A phenylalanine on a helix of the target is the centrepiece of this binding site, surrounded by side chains from a nanobody's CDR1, CDR3 and framework. The target is the GIY-YIG domain of UvrABC system protein C from Coxiella burnetii, and the nanobody is 120 residues long. Nothing here rests on measurement: every structure and effect is predicted.

Target sequence: TGSGVYQMQDAQGKVIYVGKARNLQKRVSSYFRRQLDSKTQAMMAQVQSIQTTITRNENEALLLEASFIKQFRPRYNV

Starting nanobody: QVQLVESGGGLVQAGGSLRLSCAASGFTSNIPNMGWYRQAPGKQRELVAAISSGGDTDYADFVEGRFTISRGNAKNTVYLQMNSLSVEDTAVYYCATLTRPTATTYTFYWGQGTQVTVSS

The two are predicted to dock like this:
């Protein structure tokens, strides 16, 4: 899969984290398969779904990520 | 809705074996990625073993060849065969699944957990 942005959503549909990746499938799968630090594990325990948006390139992903963070102000984004 | 039901936990002597089972229901899509995690009191939940929809397996380093994840004839069922158990394996074991119902959406589900207690 290609580059893009992902939105992690809790059981109520609230966006709690936004990230970007050069390979969305690899990035999302890594949250499932590897031990994560305690903050990230606490976040993953709340995640119900992850929505992805494929972008044409990494610059577009960067801009979209920034837009989503501003829009949703997700709890787990600094 | 997807539900995960774990079974097979209990009390076992060190050196012994247990087989955990996880049955997933409510799927309307492809064979899911499934895995086992564990959490001991006061510790972080950690991966034990995972099996992909294609059958590829992955194990945490601490497993050291003692555990085997497998998928049953019912594709939404997985097992964790745990051999050579030690007190350090005492934890609640959770079944988990990562599903991909659409090309752009991934969904996580966790079971309620099953207690494994290893006595010395």
């Amino acid at each position: 899969t290609g580059s893009g942005v992902y939105q992690m959503q809790d059981a109520q549909g609230k966006v709690i984290y936004v990230g970007k990746a050069r390979n969305l499938q690899k990035r999302v799968s890594s949250y499932f398969r590897r031990q994560l630090d305690s903050k990230t594990q606490a976040m993953m325990a709340q995640v119900q779904s992850i929505q992805t948006t494929i972008t044409r390139n990494e610059n577009e992903a960067l801009l979209l990520e920034a837009s989503f963070i501003k829009q949703f102000r997700p709890r787990y984004n600094v | 809705q997807v539900q995960l039901v774990e079974s097979g936990g209990g009390l076992v002597q060190a050196g012994g074996s247990l087989r955990l089972s996880c049955a997933a229901s409510g799927f309307t899509s492809n064979i899911p990625n499934m895995g086992w995690y564990r959490q001991a009191p006061g510790k972080q939940r950690e991966l034990v073993a995972a099996i992909s929809s294609g059958g590829d397996t992955d194990y945490a380093d601490f497993v050291e060849g003692r555990f085997t994840i497998s998928r049953g004839n019912a594709k939404n069922t997985v097992y964790l065969q745990m051999n050579s158990l030690s007190v350090e394996d005492t934890a609640v074991y959770y079944c988990a699944t990562l599903t991909r119902p659409t090309a752009t959406t991934y969904t996580f589900y966790w079971g309620q957990g099953t207690q494994v207690t290893v006595s010395s």

Numbering runs sequentially along each chain, without an antibody scheme. The phenylalanine is target F32, and its neighbour R33 forms a salt bridge with binder D58. CDR3 also pairs, backbone to backbone, with a target strand at Q48, I50 and T52. Each mutation is made in the binder and judged against the baseline, the best design so far.

## Mutant 1: Y106->M

Y106->M, in CDR3, makes predicted affinity much lower. The tyrosine rests against target V28 and T52, spanning helix and strand, while its backbone hydrogen-bonds to I50. The mutant cannot be placed reliably on the target, so we can only infer that a flexible methionine is a poor substitute for the broad ring.

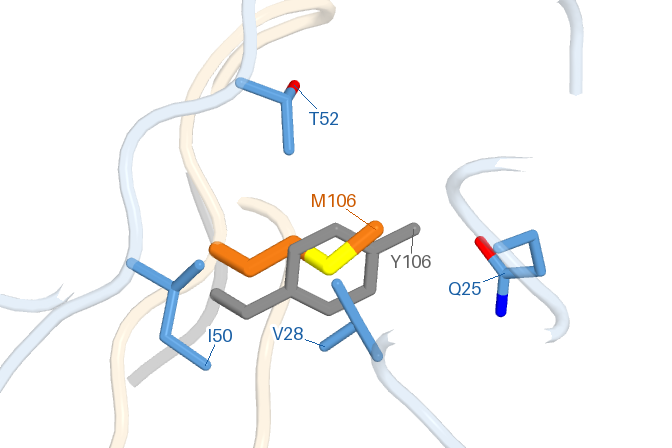
Y106->M is shown with the old side chain in gray, the new one in orange, and target Q25, V28, I50 and T52 in blue. Here and below, any dashes link polar atoms that lie close in one sampled model; the text counts only contacts that most of the models share.

## Mutant 2: F108->K

Predicted affinity is essentially unchanged by F108->K, also in CDR3. The phenylalanine contacts target F32, M44 and I50. Lysine still touches F32 and keeps the backbone pairing with Q48, adding hydrogen bonds to Q48 and the M44 backbone, while binder Y37 loses its bond to the F32 backbone. Gains and losses may cancel, and the baseline stays.

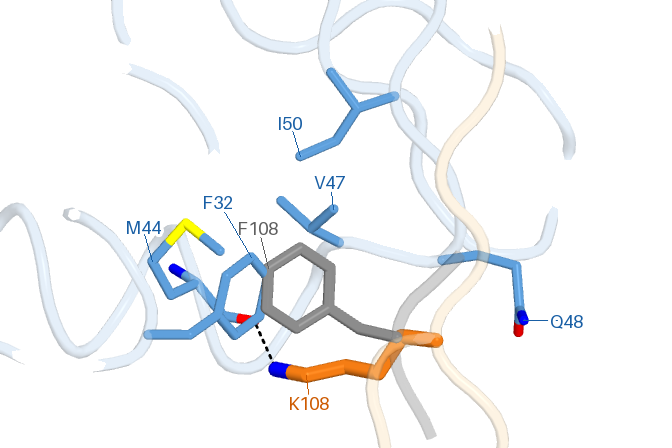
F108->K is shown with target F32, M44, V47, Q48 and I50.

## Mutant 3: F108->I

With F108->I, predicted affinity is much higher, and this mutant becomes the baseline. Isoleucine keeps the backbone bond to target Q48 and lies against V47, in place of the ring's contacts with F32, M44 and I50. That exchange hardly explains so large a gain. Possibly isoleucine, branched at its beta carbon, favors the extended backbone that strand pairing requires.

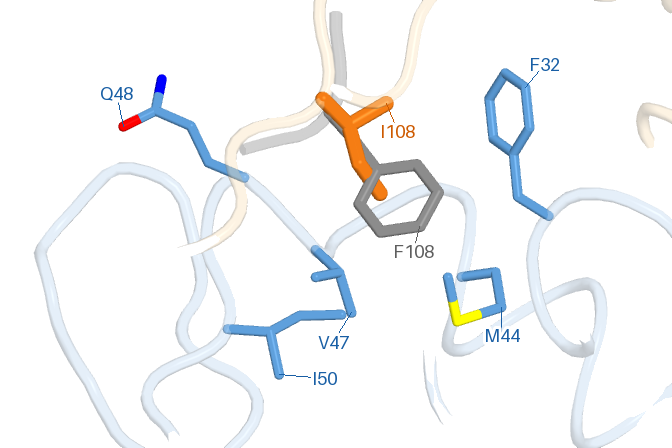
F108->I appears beside target F32, M44, V47, Q48 and I50.

## Mutant 4: T105->I

T105->I, in CDR3, leaves predicted affinity about level. Threonine lies against target Q51 and hydrogen-bonds to it, whereas isoleucine only grazes I50 and Q51. The bond seems to be worth little, perhaps because water can satisfy the same groups. T105 stays.

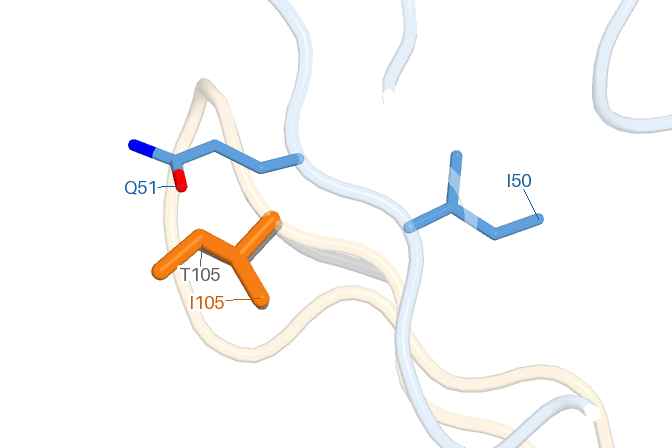
T105->I is drawn with target I50 and Q51.

## Mutant 5: S29->L

The CDR1 mutation S29->L makes no appreciable difference to predicted affinity and is not kept. Neither serine nor leucine has a lasting contact with the target, so the extra hydrophobic surface apparently finds no partner.

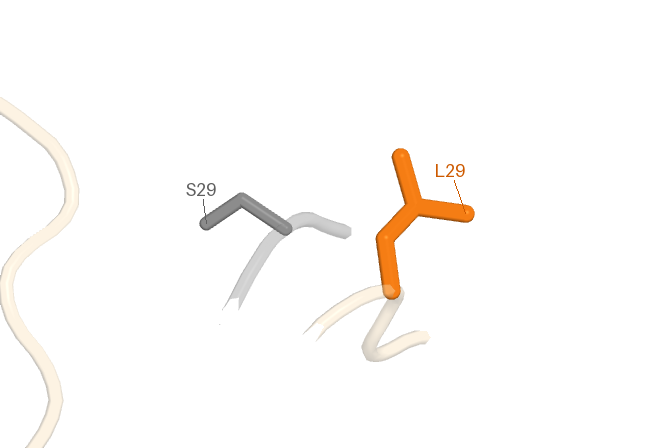
Binder S29->L is shown with the old binder overlaid on the new pose and no target residue close enough to draw.

## Mutant 6: G35->K

Predicted affinity is lower for G35->K, in CDR1. Glycine only brushes target F32, while lysine presses against it and hydrogen-bonds to its backbone. Binder Y106, I108 and W110 gain contacts too. However, binder Y37 loses its bond to F32, and target R33 loses both the D58 salt bridge and its contact with binder A50. The long side chain appears to displace better interactions than it supplies.

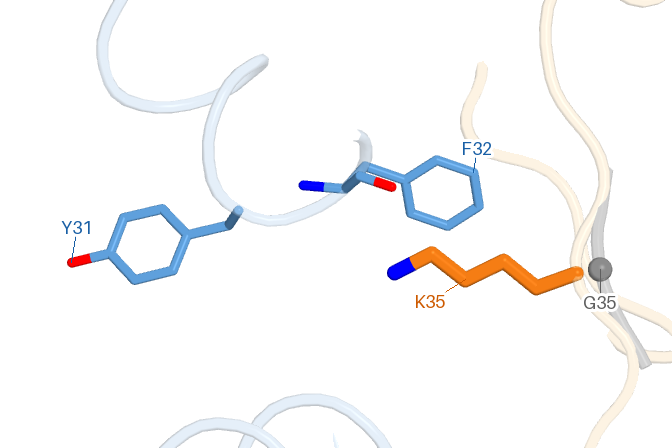
G35->K is shown near target Y31 and F32, with the old binder overlaid on the new pose.

## Mutant 7: G35->L

G35->L also gives lower predicted affinity. Leucine reaches target F32, and polar contacts form elsewhere with R34 and Q51, though one with Q35 disappears. Again binder Y37 loses its bond to F32, and binder A50 leaves R33. Since charged and nonpolar replacements share these losses, crowding is the likely cause. Glycine remains.

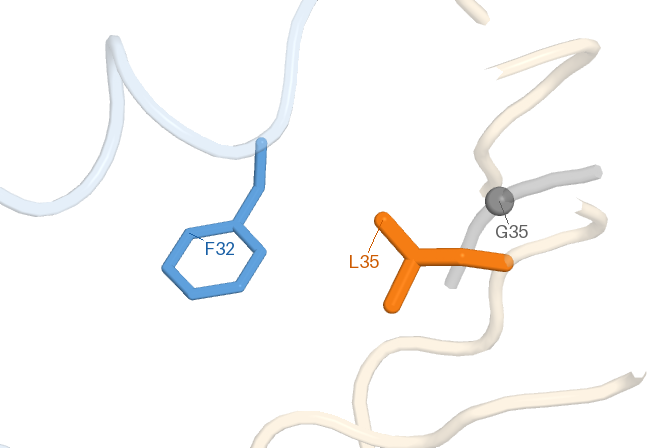
G35->L is drawn next to target F32.

## Mutant 8: P32->L

P32->L, in CDR1, gives higher predicted affinity and joins I108 in the baseline. Proline makes no persistent contact, but leucine reaches target Q25. Binder N33 now meets target R33, and binder L98 meets target V28 and S29, although binder Q44 and A50 each give up a contact. Removing the rigid proline may let the loops settle against the helix.

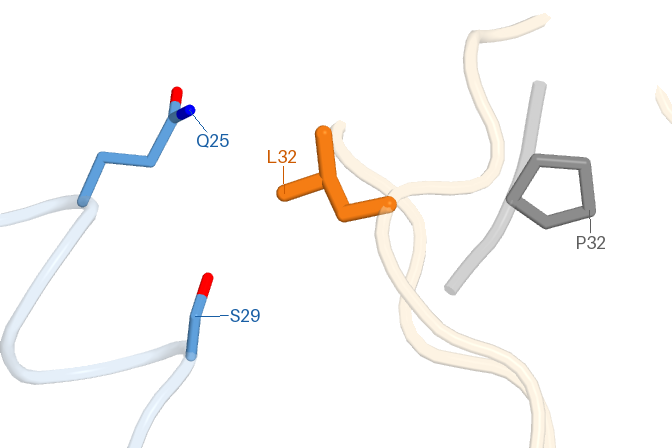
P32->L appears with target Q25 and S29, the old binder superimposed on the new pose.

## Mutant 9: I108->L

For I108->L, predicted affinity is lower. In the current baseline, isoleucine nestles among target F32, V47, Q48, S49 and I50. Leucine retains only the F32 contact and the backbone bond to Q48, and binder L98 withdraws from target V28 and S29. The two side chains are isomers, which suggests that the position of the branch matters here.

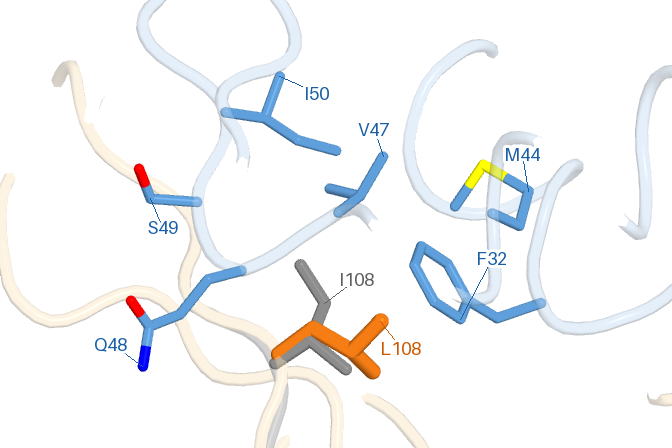
I108->L is shown among target F32, M44, V47, Q48, S49 and I50.

## Mutant 10: I108->K

I108->K sends predicted affinity much lower. Lysine again touches target F32 and hydrogen-bonds to M44 and Q48, but it lacks isoleucine's packing from V47 to I50. Binder L32, N33 and L98 also lose contacts with the helix. Lysine matches phenylalanine at this position yet falls far short of isoleucine: a mutation is neutral only relative to what it replaces.

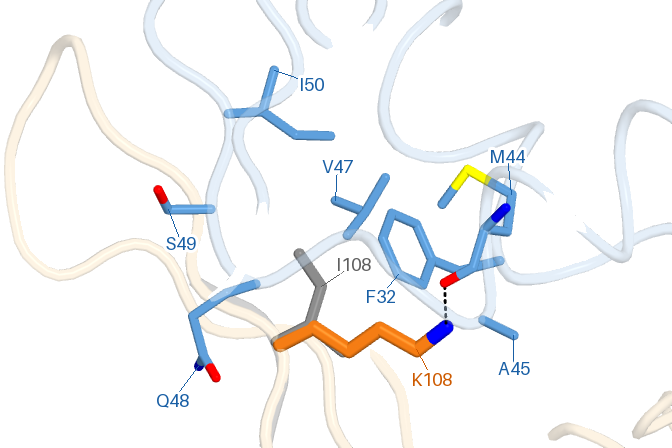
I108->K is drawn with target F32, M44, A45 and V47 through I50.

## Mutant 11: A103->L

Predicted affinity holds steady with A103->L, in CDR3, and alanine stays. Both side chains merely skim target T52, so the added bulk seems unused. Elsewhere, contacts gained with target F32 and A42 accompany others lost with Q25 and S29.

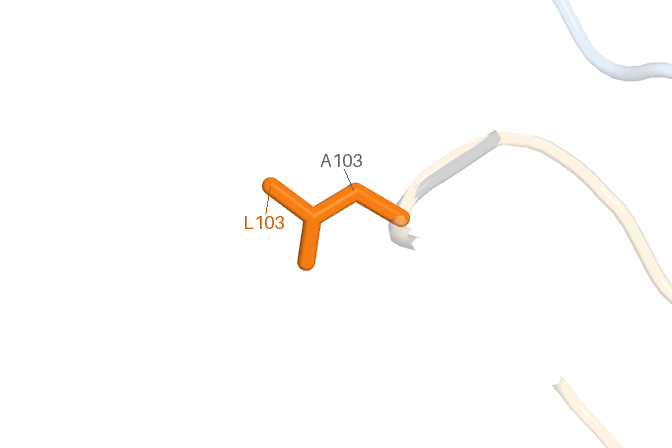
A103->L is shown with no target residue near enough to draw.

## Mutant 12: L98->S

Much lower predicted affinity follows from L98->S, in CDR3. Leucine covers target V28, S29 and F32 along the helix, whereas serine reaches only F32. Binder L32 and Y106 also lose touch with target Q25. A small polar side chain probably leaves this largely hydrophobic patch poorly filled.

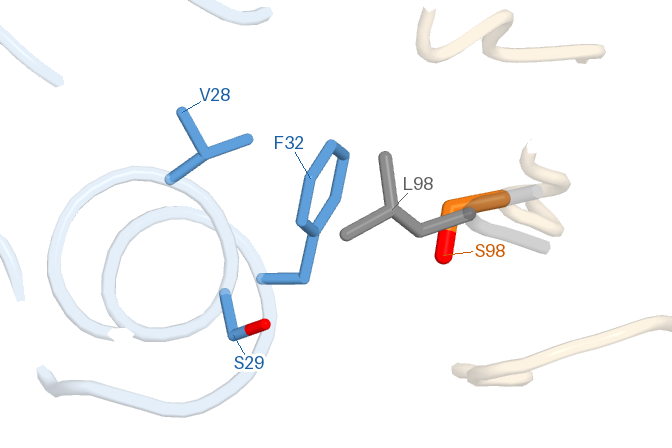
L98->S appears against target V28, S29 and F32.

## Mutant 13: D56->W

D56->W, in CDR2, results in lower predicted affinity. In the baseline, aspartate forms a salt bridge with target R33. Tryptophan lies against the arginine instead, and that packing apparently cannot repay the lost charge pairing.

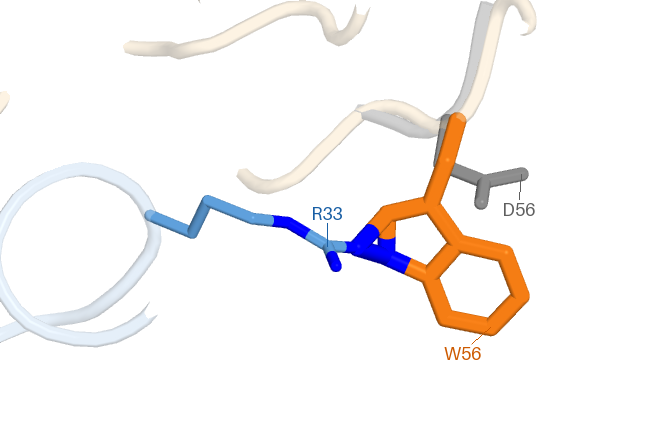
D56->W is shown beside target R33.

## Mutant 14: D56->E

With D56->E, predicted affinity is about the same. Glutamate preserves the salt bridge to target R33, although binder I108 slips away from target V47. Taken with the tryptophan mutant, this suggests that negative charge matters more than exact side-chain length. D56 is retained.

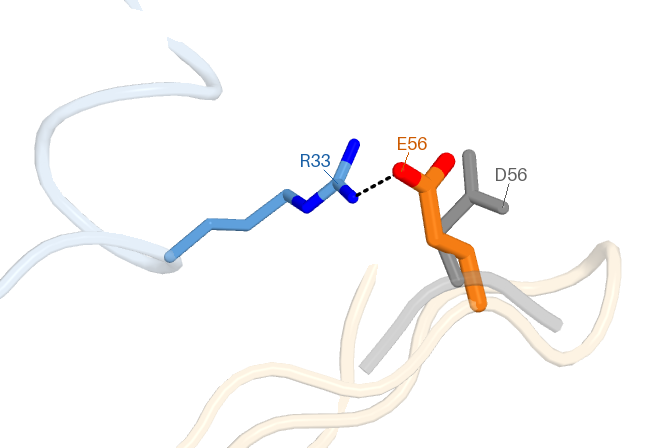
D56->E is drawn with target R33.

## Mutant 15: T105->V

T105->V has no clear effect on predicted affinity, so the baseline stands. Valine resembles threonine in shape but lacks its hydroxyl, losing the hydrogen bond to target Q51 and only brushing I50 and Q51. Binder T104 picks up a bond to Q51, which may compensate. As with isoleucine, the hydroxyl looks dispensable.

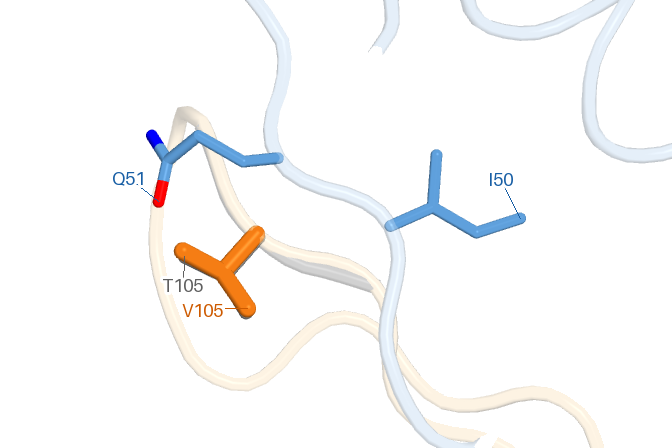
T105->V appears alongside target I50 and Q51.

## Mutant 16: N33->Y

Predicted affinity is higher with N33->Y, in CDR1, and the mutation is kept. Asparagine touches only target R33, while tyrosine stretches across S29, F32 and R33 and hydrogen-bonds to the arginine. Binder Y37, A50 and A60 gain contacts with target F32, R33 and Q35, respectively. This broader coverage seems to outweigh binder L32 leaving target Q25 and binder L98 leaving target V28 and S29.

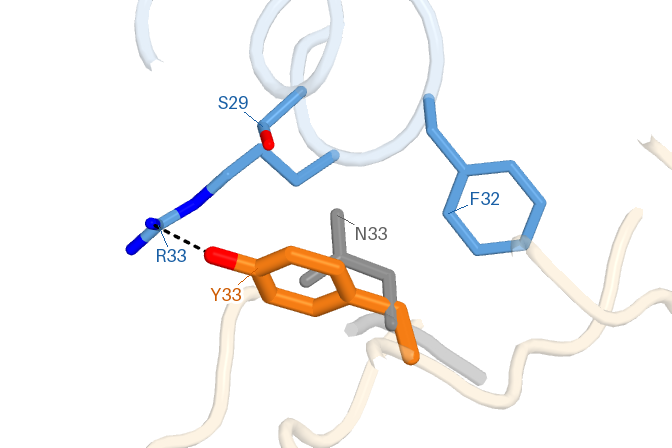
N33->Y is shown with target S29, F32 and R33.

## The resulting design

The best design of the series combines F108->I, P32->L and N33->Y. Its predicted affinity is much higher than that of the starting nanobody, and its interface is modelled with confidence.

Final nanobody: QVQLVESGGGLVQAGGSLRLSCAASGFTSNILYMGWYRQAPGKQRELVAAISSGGDTDYADFVEGRFTISRGNAKNTVYLQMNSLSVEDTAVYYCATLTRPTATTYTIYWGQGTQVTVSS

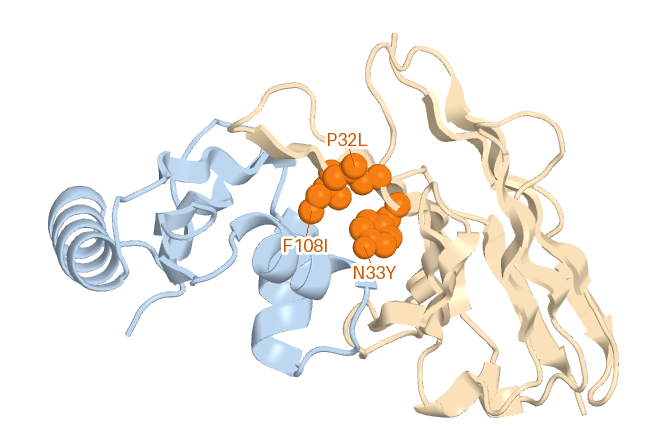
The whole complex shows the target in pale blue and the binder in pale orange, with the side chains from P32->L, N33->Y and F108->I as orange spheres.

## What this target wants

Along the target helix, the predictions favor aromatic and hydrophobic side chains around F32, supplied by binder Y33, Y37 and L98, with glycine at 35 leaving room. Leucine is preferred to proline at binder position 32, although its contact with target Q25 does not persist. Target R33 suits acidic partners: binder D58 holds the salt bridge in the final model, and aspartate or glutamate serves equally at 56.

Along the target strand, the favored arrangement is backbone pairing through binder T104, Y106 and I108, with tyrosine at 106 reaching across to the helix and beta-branched isoleucine at 108. Binder positions 29, 103 and 105 tolerate the hydrophobic replacements tried but gain nothing from them.

The predictions argue against bulk at binder position 35, tryptophan in place of the acid at 56, serine at 98, methionine at 106, and phenylalanine, leucine or lysine at 108.